Target, the YCII-related domain-containing protein from unclassified Sphingomonas: MRNYFCKYIPPRPDFMDTLTAEEAGLLMDQRAWQSDLFSRNVIVACGPVLDPTGSYGMAIYSIPESHDIAAITVLDPMVQAKIGHYEHFPLLELTACSGSHAAI
Starting binder, a nanobody: QVQLQESGGGLVQAGGSLRLSCAASGSISGAYFMGWYRQAPGKQREFVAISLFGKTKYAGSVKGRFTISRDNAKNTVYLQMNSLEPEDTAVYYCNVMSRGLLYWGQGTQVTVSA

Modelled complex:
Amino acid sequence: MRNYFCKYIPPRPDFMDTLTAEEAGLLMDQRAWQSDLFSRNVIVACGPVLDPTGSYGMAIYSIPESHDIAAITVLDPMVQAKIGHYEHFPLLELTACSGSHAAI
Amino acid sequence: QVQLQESGGGLVQAGGSLRLSCAASGSISGAYFMGWYRQAPGKQREFVAISLFGKTKYAGSVKGRFTISRDNAKNTVYLQMNSLEPEDTAVYYCNVMSRGLLYWGQGTQVTVSA
């Protein structure tokens, strides 16, 4: 298994303040897609990141080393609609102080 | 697990008001994403209201008339709907994202008569 730090980068810095109706619907679809991956332990941690230069969504993926992280993140409904994009970074190590993310 | 159940729908005349409630079976005090969606017969589901980290966004058709809120002590999300129009007729659904999981209600019918 290999861990990846992945960023979903919205198409603009004020995305949440300027959502269209279509984008708001896609945001919900993205949350549902992410929730499914989390329930299957493909995503092991996730959350939105408040960055003054542009907020983004982060997720830590755990996948077999033979698998392509981009083949997973391309399935994000936002990416399918050509809204925003991903950056992927392999983690050299993942250490967490709580024993189970399922406790949340 | 969180289970959501909507209530407060019904028949109301145009210009009237309704408050929808979405009761959660577990704590929602840590939830950072919640929303209301609606679907009219023969139409696609449309967003009505969302709240993300205390920032709210409304569909243009309901802005100024609808307000999303929550009461953490009652584990309930609300949609206050004022100045209702026949075009607001739909099944209304709530959702809440808690600890990485998205939970959905089963919907409540709102019918606005002319």
């Amino acid at each position: 298994m290999r861990n990846y730090f992945c960023k979903y980068i919205p198409p603009r810095p004020d995305f949440m303040d300027t959502l269209t109706a279509e984008e708001a619907g896609l945001l919900m679809d993205q949350r549902a897609w992410q929730s499914d991956l989390f329930s299957r332990n493909v995503i092991v941690a996730c959350g939105p990141v408040l960055d003054p230069t542009g907020s983004y969504g982060m997720a830590i993926y755990s996948i077999p080393e033979s698998h392509d992280i981009a083949a997973i993140t391309v399935l994000d409904p936002m990416v399918q609609a050509k809204i925003g994009h991903y950056e992927h970074f392999p983690l050299l190590e993942l250490t967490a102080c709580s024993g189970s993310h399922a406790a949340i | 697990q969180v289970q959501l159940q909507e209530s407060g729908g019904g028949l109301v005349q145009a210009g009237g008001s309704l408050r929808l409630s979405c009761a959660a079976s577990g704590s929602i005090s840590g939830a950072y994403f919640m929303g209301w969606y609606r679907q009219a017969p023969g139409k696609q589901r449309e967003f009505v209201a969302i709240s993300l980290f205390g920032k709210t966004k409304y569909a243009g058709s309901v802005k100024g008339r609808f307000t999303i809120s929550r009461d953490n002590a009652k584990n309930t999300v609300y949609l206050q709907m004022n100045s209702l129009e026949p075009e607001d007729t739909a099944v209304y659904y709530c959702n809440v994202m808690s600890r990485g999981l998205l939970y959905w209600g089963q919907g409540t019918q709102v019918t606005v008569s002319a």

Residues are numbered sequentially along each chain shown. Nothing here has been measured in a laboratory: the complexes are modelled, and each effect is called from a structure predictor's own rating of the interface.

The site on the target is mostly helical. M16, L27, M28 and F38 provide greasy surface, A21, A24 and A32 leave shallow spots between larger side chains, and D17, D29 and R31 add charge. L19 and T20 lie in a loop, P48 on a strand.

In the starting model, the binder's CDR1 places Y32 on the target's P48 and F33 on L27, M28 and R31. In CDR2, L52 packs against M16, F53 against P48, K55 forms a salt bridge with D17, and K57 hydrogen-bonds to the backbone of L19. In CDR3, M97 lies on R31, L101 on F38 and S39, and L102 on R31 and A32, while the backbone of L102 hydrogen-bonds to S35. Framework residues Y37, F47 and R45 reach M28, the alanines A21 and A24, and D29.

## Candidate 1: L52R, F53Y, K55N, L102R

These four mutations, three in CDR2 and one in CDR3, are predicted to be damaging, so the starting design remains the current lead. Before the change, L52 and L102 bury greasy side chains against the target's M16 and A32, and K55 pairs with D17. The new complex has no reliable modelled pose. Plausibly, two added arginines suit these greasy spots poorly and N55 cannot replace a charge pair, but the mutations are not separated.

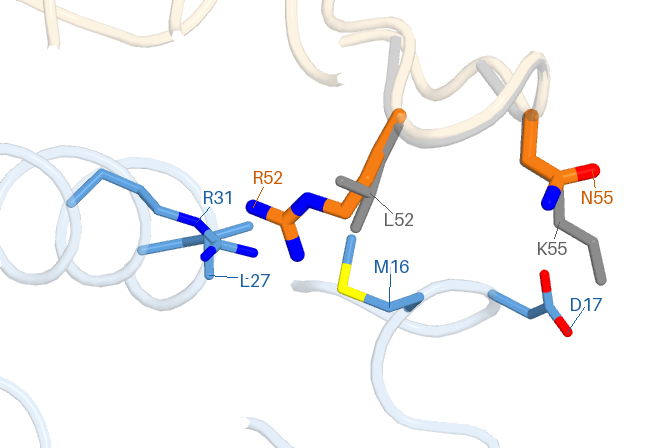
Binder mutations L52R and K55N, laid onto the earlier design's pose near target residues M16, D17, L27 and R31; old side chains are gray, new ones orange and the target's blue. Here and below, any dashes link polar atoms that lie close in one sampled model; a bond that most other predictions lack is treated as absent in the text.

## Candidate 2: F53I, L101W

Swapping one CDR2 and one CDR3 side chain brings a predicted loss, and the lead is unchanged. F53 had rested on the target's P48, and L101 on F38 and S39. Both replacements are still hydrophobic, so greasiness alone is evidently not enough. Tryptophan's bulk may be hard to fit at 101, though the uncertain pose leaves this open.

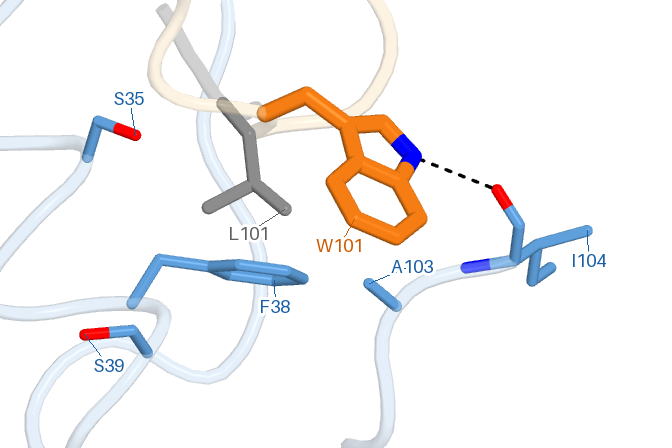
Binder mutation L101W near target residues S35, F38, S39, A103 and I104.

## Candidate 3: N95A, G100F

Computed binding goes down with this CDR3 pair, and neither mutation is kept. In the lead, N95 only grazes the target's M28, and G100 comes lightly against S35, F38 and C46. A phenylalanine needs far more room than a glycine, so crowding at 100 is a reasonable inference. The model offers no dependable placement to confirm it.

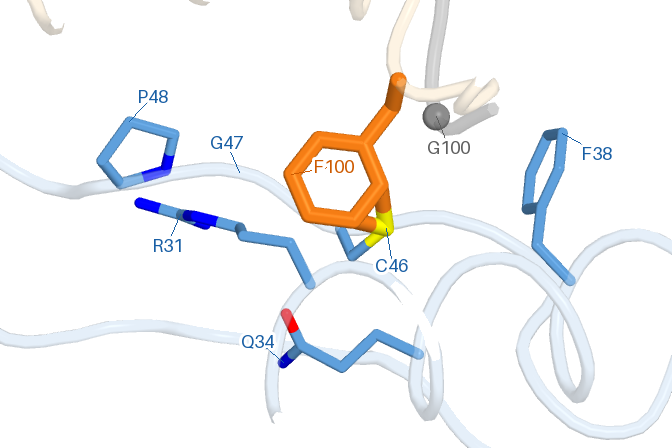
Binder mutation G100F near target residues R31, Q34, F38, C46, G47 and P48.

## Candidate 4: F33Y, F53Y, G100L, L101D

The predicted effect of this set is negative, and the starting design stays in front. F33 and F53 each gain a hydroxyl, G100 gains a bulky side chain, and L101, which covers the target's F38, becomes an acid. That last change probably costs most in chemical terms, since a charge gains little from a phenylalanine. With the pose unresolved, the shares cannot be divided.

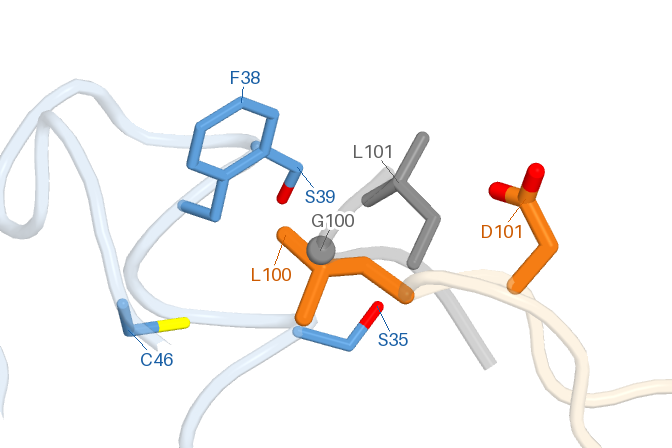
Binder mutations G100L and L101D near target residues S35, F38, S39 and C46.

## Candidate 5: L52V, F53W, R99W, G100I

By the model, this version is less likely to bind than the lead, which is retained. L52V trims a side chain that reaches the target's M16, while the other three mutations add bulk or grease, including at R99, which lightly touches F38 and A103. Extra size near G100 may again be awkward. No trustworthy arrangement emerges, so the cause stays unassigned.

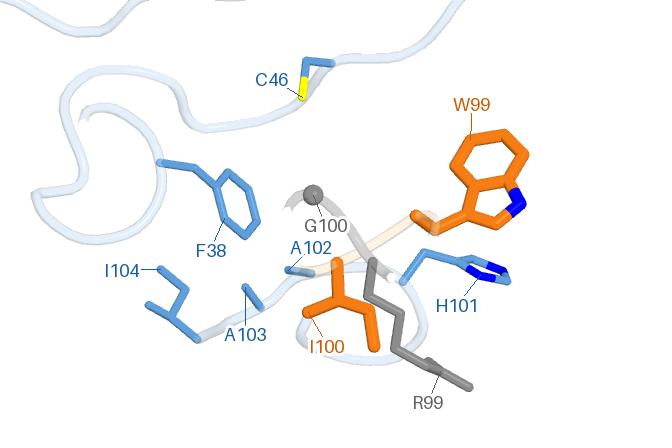
Binder mutations R99W and G100I near target residues F38, C46, H101, A102, A103 and I104.

## Candidate 6: M97W, L101Y

This CDR3 pair is predicted to be tolerated, with no real change, and the lead is kept. W97 still covers the target's R31 and also reaches Q34 and S35; Y101 keeps L101's contacts with F38 and S39. Elsewhere, the binder's Y37 gains hydrogen bonds to D29 and the backbone of G25, while R45 loses its salt bridge with D29. These gains and losses may roughly cancel.

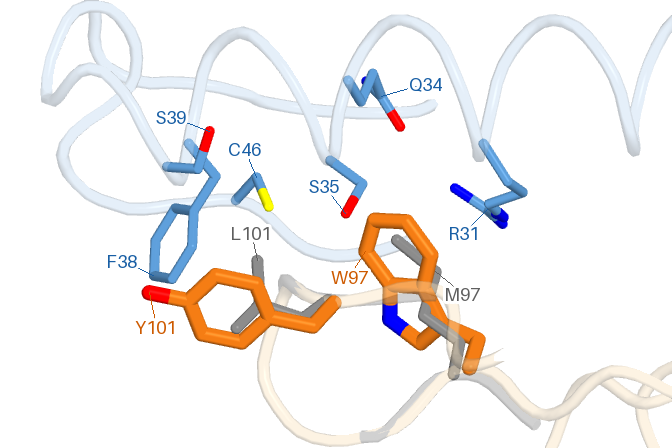
Binder mutations M97W and L101Y near target residues R31, Q34, S35, F38, S39 and C46.

## Candidate 7: N95R, R99I, L101I

A predicted loss follows these three CDR3 mutations, and none is carried forward. N95 sits by the target's M28, R99 by F38 and A103, and L101 on F38 and S39. L101I is the mildest, exchanging one aliphatic side chain for another; N95R is a larger change, adding length and charge. The contacts cannot say which matters, because the model is unsure of the pose.

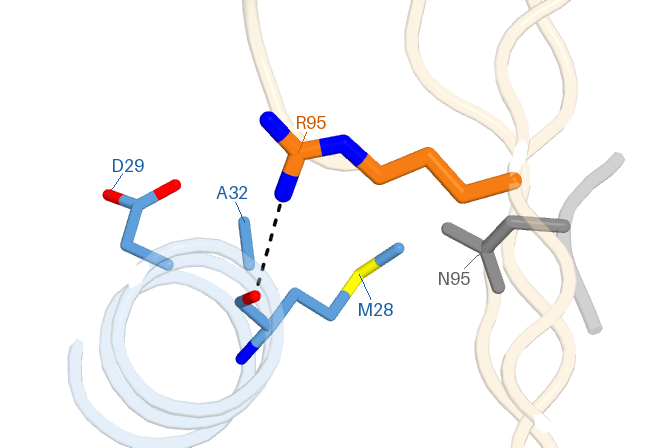
Binder mutation N95R near target residues M28, D29 and A32.

## Candidate 8: Y32N, M97R, R99K, L101T

Computed binding falls here too, leaving the starting design as the lead. Y32N removes an aromatic ring from the target's P48, and L101T shrinks the greasy cover over F38. M97R places a positive charge where M97 had met the target's own R31, so repulsion is a likely contributor. Without a settled pose, it remains only that.

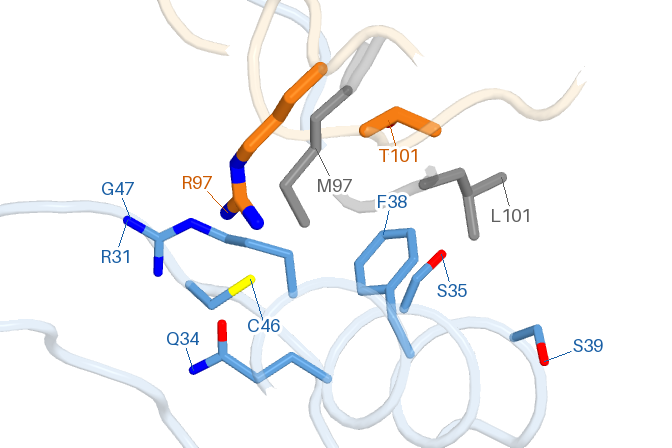
Binder mutations M97R and L101T near target residues R31, Q34, S35, F38, S39, C46 and G47.

## Candidate 9: Y32R, K57F, L102W

Together these mutations are predicted to be advantageous, and all three enter the current lead. The binder shifts on the target. R32 leaves P48 for I104; F57 gives up K57's hydrogen bond but spreads over L19, T20, A21 and A24; W102 covers M28 and A32 and keeps the backbone hydrogen bond to S35. The broader greasy contact in CDR2 may help, although R45 loses its salt bridge with D29 and no single mutation can be credited.

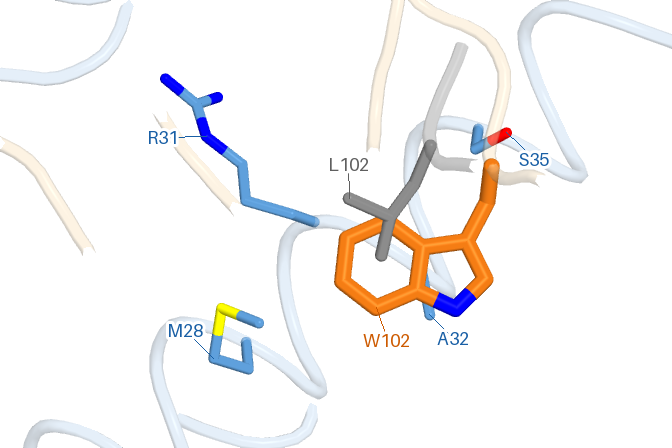
Binder mutation L102W near target residues M28, R31, A32 and S35.

## Candidate 10: G30Y, L52D

Against the new lead, this pair brings a large predicted loss and is dropped. G30 in CDR1 barely meets the target's I104, whereas L52 in CDR2 now packs on L27. An acid is a poor partner for that leucine, which probably explains part of the fall. The model finds no convincing pose, and G30Y may contribute too.

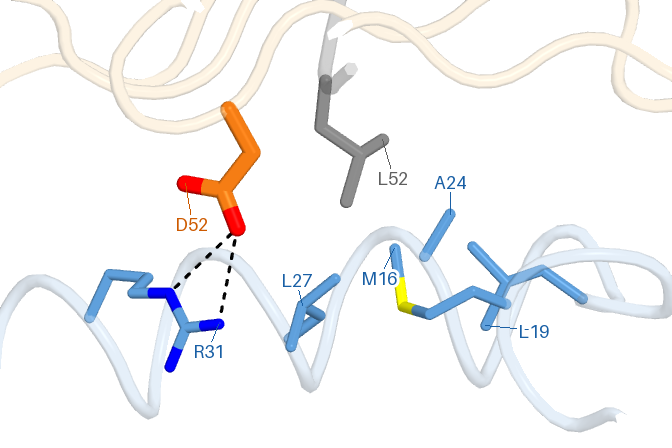
Binder mutation L52D near target residues M16, L19, A24, L27 and R31.

## Candidate 11: Y58E, W102L

The predicted effect is positive, and both mutations join the lead, returning position 102 to its original leucine. L102 gives up the tryptophan's contact with the target's M28 but keeps A32 and the backbone hydrogen bond to S35. At the edge of CDR2, E58 only brushes A21, as Y58 did. The listed contacts do not explain the gain.

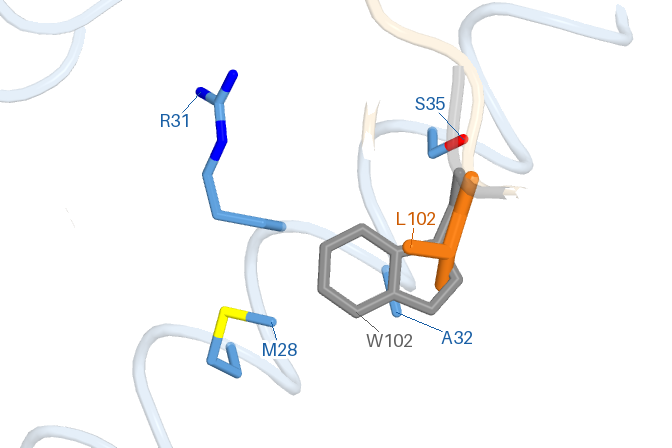
Binder mutation W102L near target residues M28, R31, A32 and S35.

## Candidate 12: F33L, M34W, F57Q, R99D

This combination is predicted to be strongly damaging, and the lead holds. L33 keeps F33's partners, M28 and R31, but W34 loses touch with M28. Q57 regains a hydrogen bond to the backbone of L19 while losing its packing there, and D99 retains only a faint contact with F38. Replacing F57's aromatic surface with a polar side chain may hurt, but three other mutations accompany it.

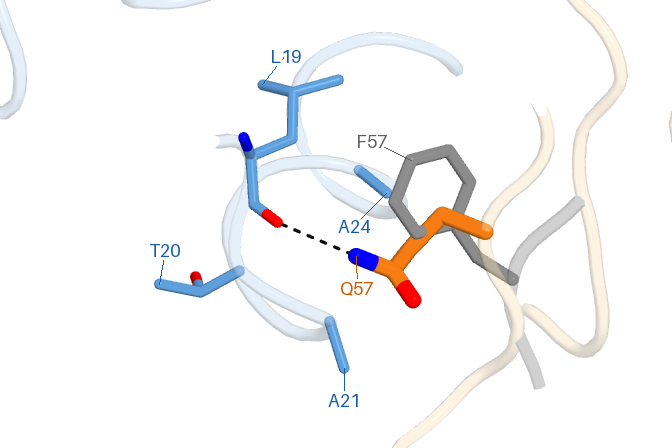
Binder mutation F57Q near target residues L19, T20, A21 and A24.

## Candidate 13: I50W, F57K, G100Y, L102D

By the model, this version is far less likely to bind, and the lead does not move. I50 had packed on the target's A24 and M28, F57 on the L19 to A24 stretch, and L102 on A32. G100 and L102 both had backbone hydrogen bonds to S35. Two bulky additions and an acid in a greasy spot are plausible problems; the new pose is too uncertain to rank them.

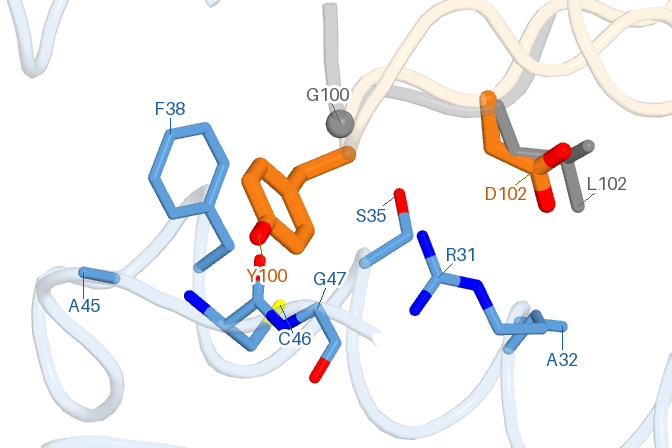
Binder mutations G100Y and L102D, laid onto the earlier design's pose near target residues R31, A32, S35, F38, A45, C46 and G47.

## Candidate 14: F57K, L101I

The pair causes a large predicted drop, so F57 and L101 stay in the lead. K57 hydrogen-bonds to the backbone of the target's L19 but no longer packs on T20 or A21. I101 holds on to F38 and S39. Nearby, L52 loses A24 and M28. The reduced greasy contact around CDR2 may be the cost, in this particular background.

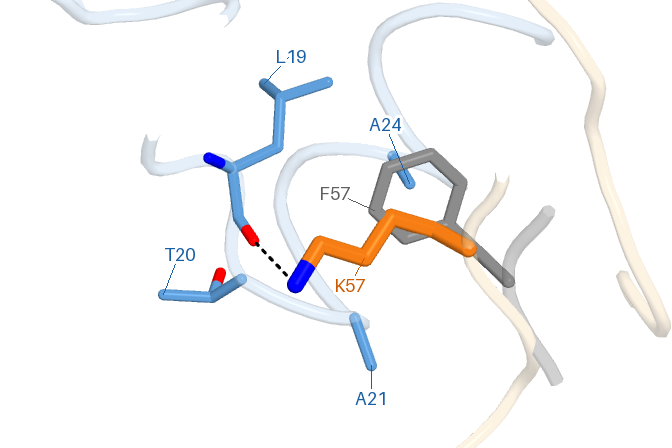
Binder mutation F57K near target residues L19, T20, A21 and A24.

## Candidate 15: M97R, R99G, L102F

These CDR3 mutations bring another large predicted loss, and the lead is unchanged. R97 lies against the target's R31, like charge against like, which is probably unfavorable. G99 loses the light touch on F38 and A103. F102 gains packing on M28 and R31 but loses the backbone hydrogen bond to S35, so added contact does not rescue the set.

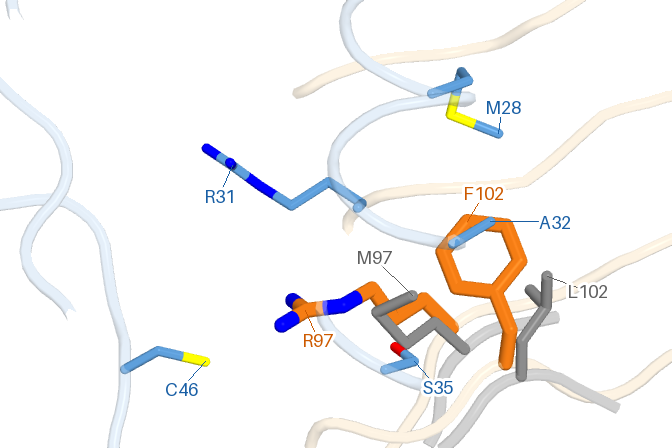
Binder mutations L102F and M97R near target residues M28, R31, A32, S35 and C46.

## Candidate 16: I50F, M97F, G100Y

Computed binding goes down sharply, and all three mutations are left out. I50 fits against the target's A24 and M28, M97 against R31, and the backbone of G100 hydrogen-bonds to S35. Every replacement is an aromatic larger than the residue it displaces, so crowding is a fair suspicion. The model cannot place the result with confidence.

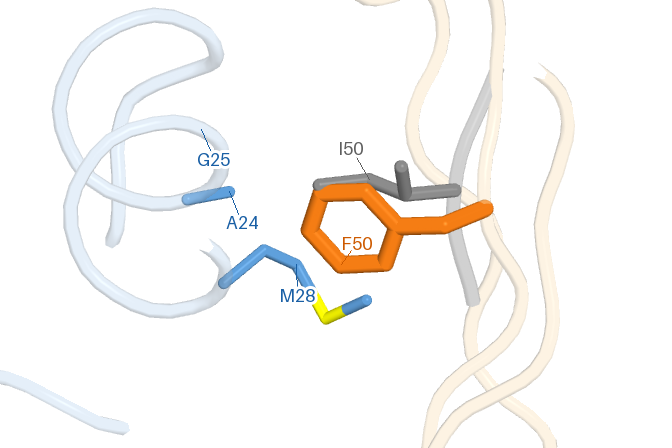
Binder mutation I50F, laid onto the earlier design's pose near target residues A24, G25 and M28.

## Candidate 17: R32Y, L52I, F57K, L101I

This set yields a predicted gain and becomes the current lead. Y32 recovers P48 and hydrogen-bonds to the target's R31, where R32 had no steady partner. I52 packs on M16 and L27, K57 bonds to the backbone of L19 while still covering L19, T20, A21 and A24, and I101 keeps F38 and S39. F57K and L101I as a pair were damaging in the previous lead, so adding R32Y and L52I together appears to change the balance; which matters more is unknown.

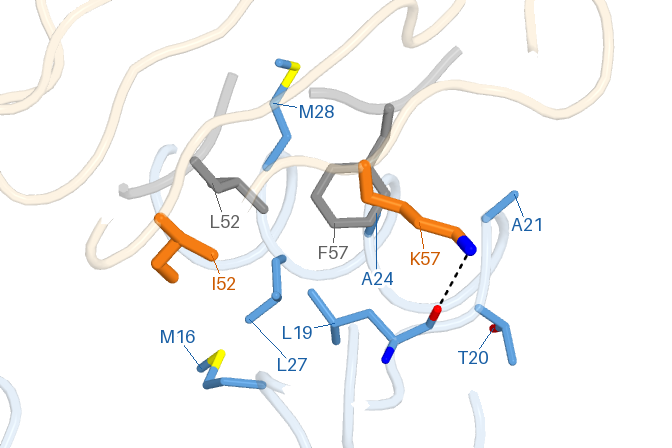
Binder mutations F57K and L52I near target residues M16, L19, T20, A21, A24, L27 and M28.

## Candidate 18: F33L, I52L, N95P

Against this lead, the three mutations are predicted to be highly damaging, and none is adopted. L33 and L52 keep their predecessors' listed partners, and P95 even gains packing on the target's M28. However, I50 loses A24 and L27, and K55 loses M16. F33L also removes an aromatic ring beside M28 and R31, a possible but unproven cost.

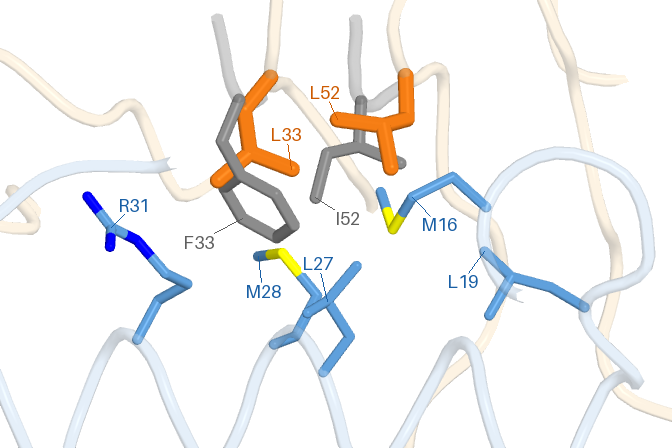
Binder mutations I52L and F33L near target residues M16, L19, L27, M28 and R31.

The best design overall is candidate 17, with a large predicted gain over the start. Positions 32, 57 and 102 have returned to their original residues, so it differs from the start only by L52I, Y58E and L101I.

Final binder: QVQLQESGGGLVQAGGSLRLSCAASGSISGAYFMGWYRQAPGKQREFVAISIFGKTKEAGSVKGRFTISRDNAKNTVYLQMNSLEPEDTAVYYCNVMSRGILYWGQGTQVTVSA

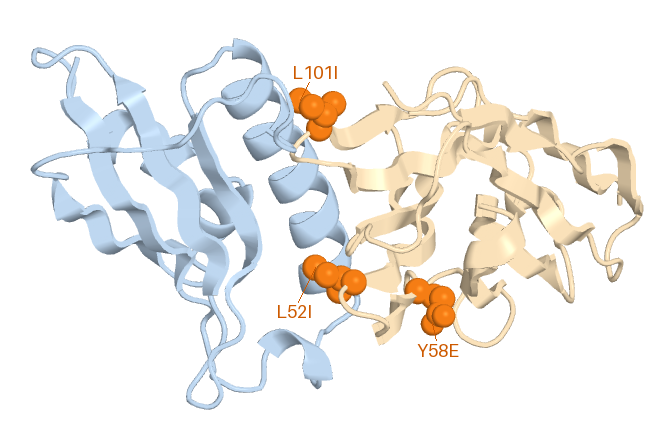
The whole final complex, with the target in pale blue, the binder in pale orange and the side chains that differ from the start as orange spheres.

## What this target wants from a binder

The predictions favor a greasy CDR2 core flanked by lysines. I50 and I52 cover the target's A24, L27, M28 and M16, and every charged or bulky aromatic replacement tried at these two positions sits in a losing set. K55 pairs with D17. At 57, a long side chain that both packs along L19 to A24 and reaches the L19 backbone works in the final setting, yet lysine fails in other combinations, and phenylalanine also served an earlier lead. F53 is best left alone: tyrosine, isoleucine and tryptophan all appear only in losing sets.

In CDR1, the final model uses Y32 against P48 and R31, and F33 against M28 and R31. In CDR3, position 101 favors an uncharged side chain over F38; isoleucine's value depends on its companions. L102 combines packing on R31 and A32 with a backbone hydrogen bond to S35, and charge there accompanies losses.

Avoid arginine at 97, facing the target's R31, and side chains in place of G100, since every one tried comes with a loss. Most mutations were tested in groups, so these are preferences to test singly, not settled rules.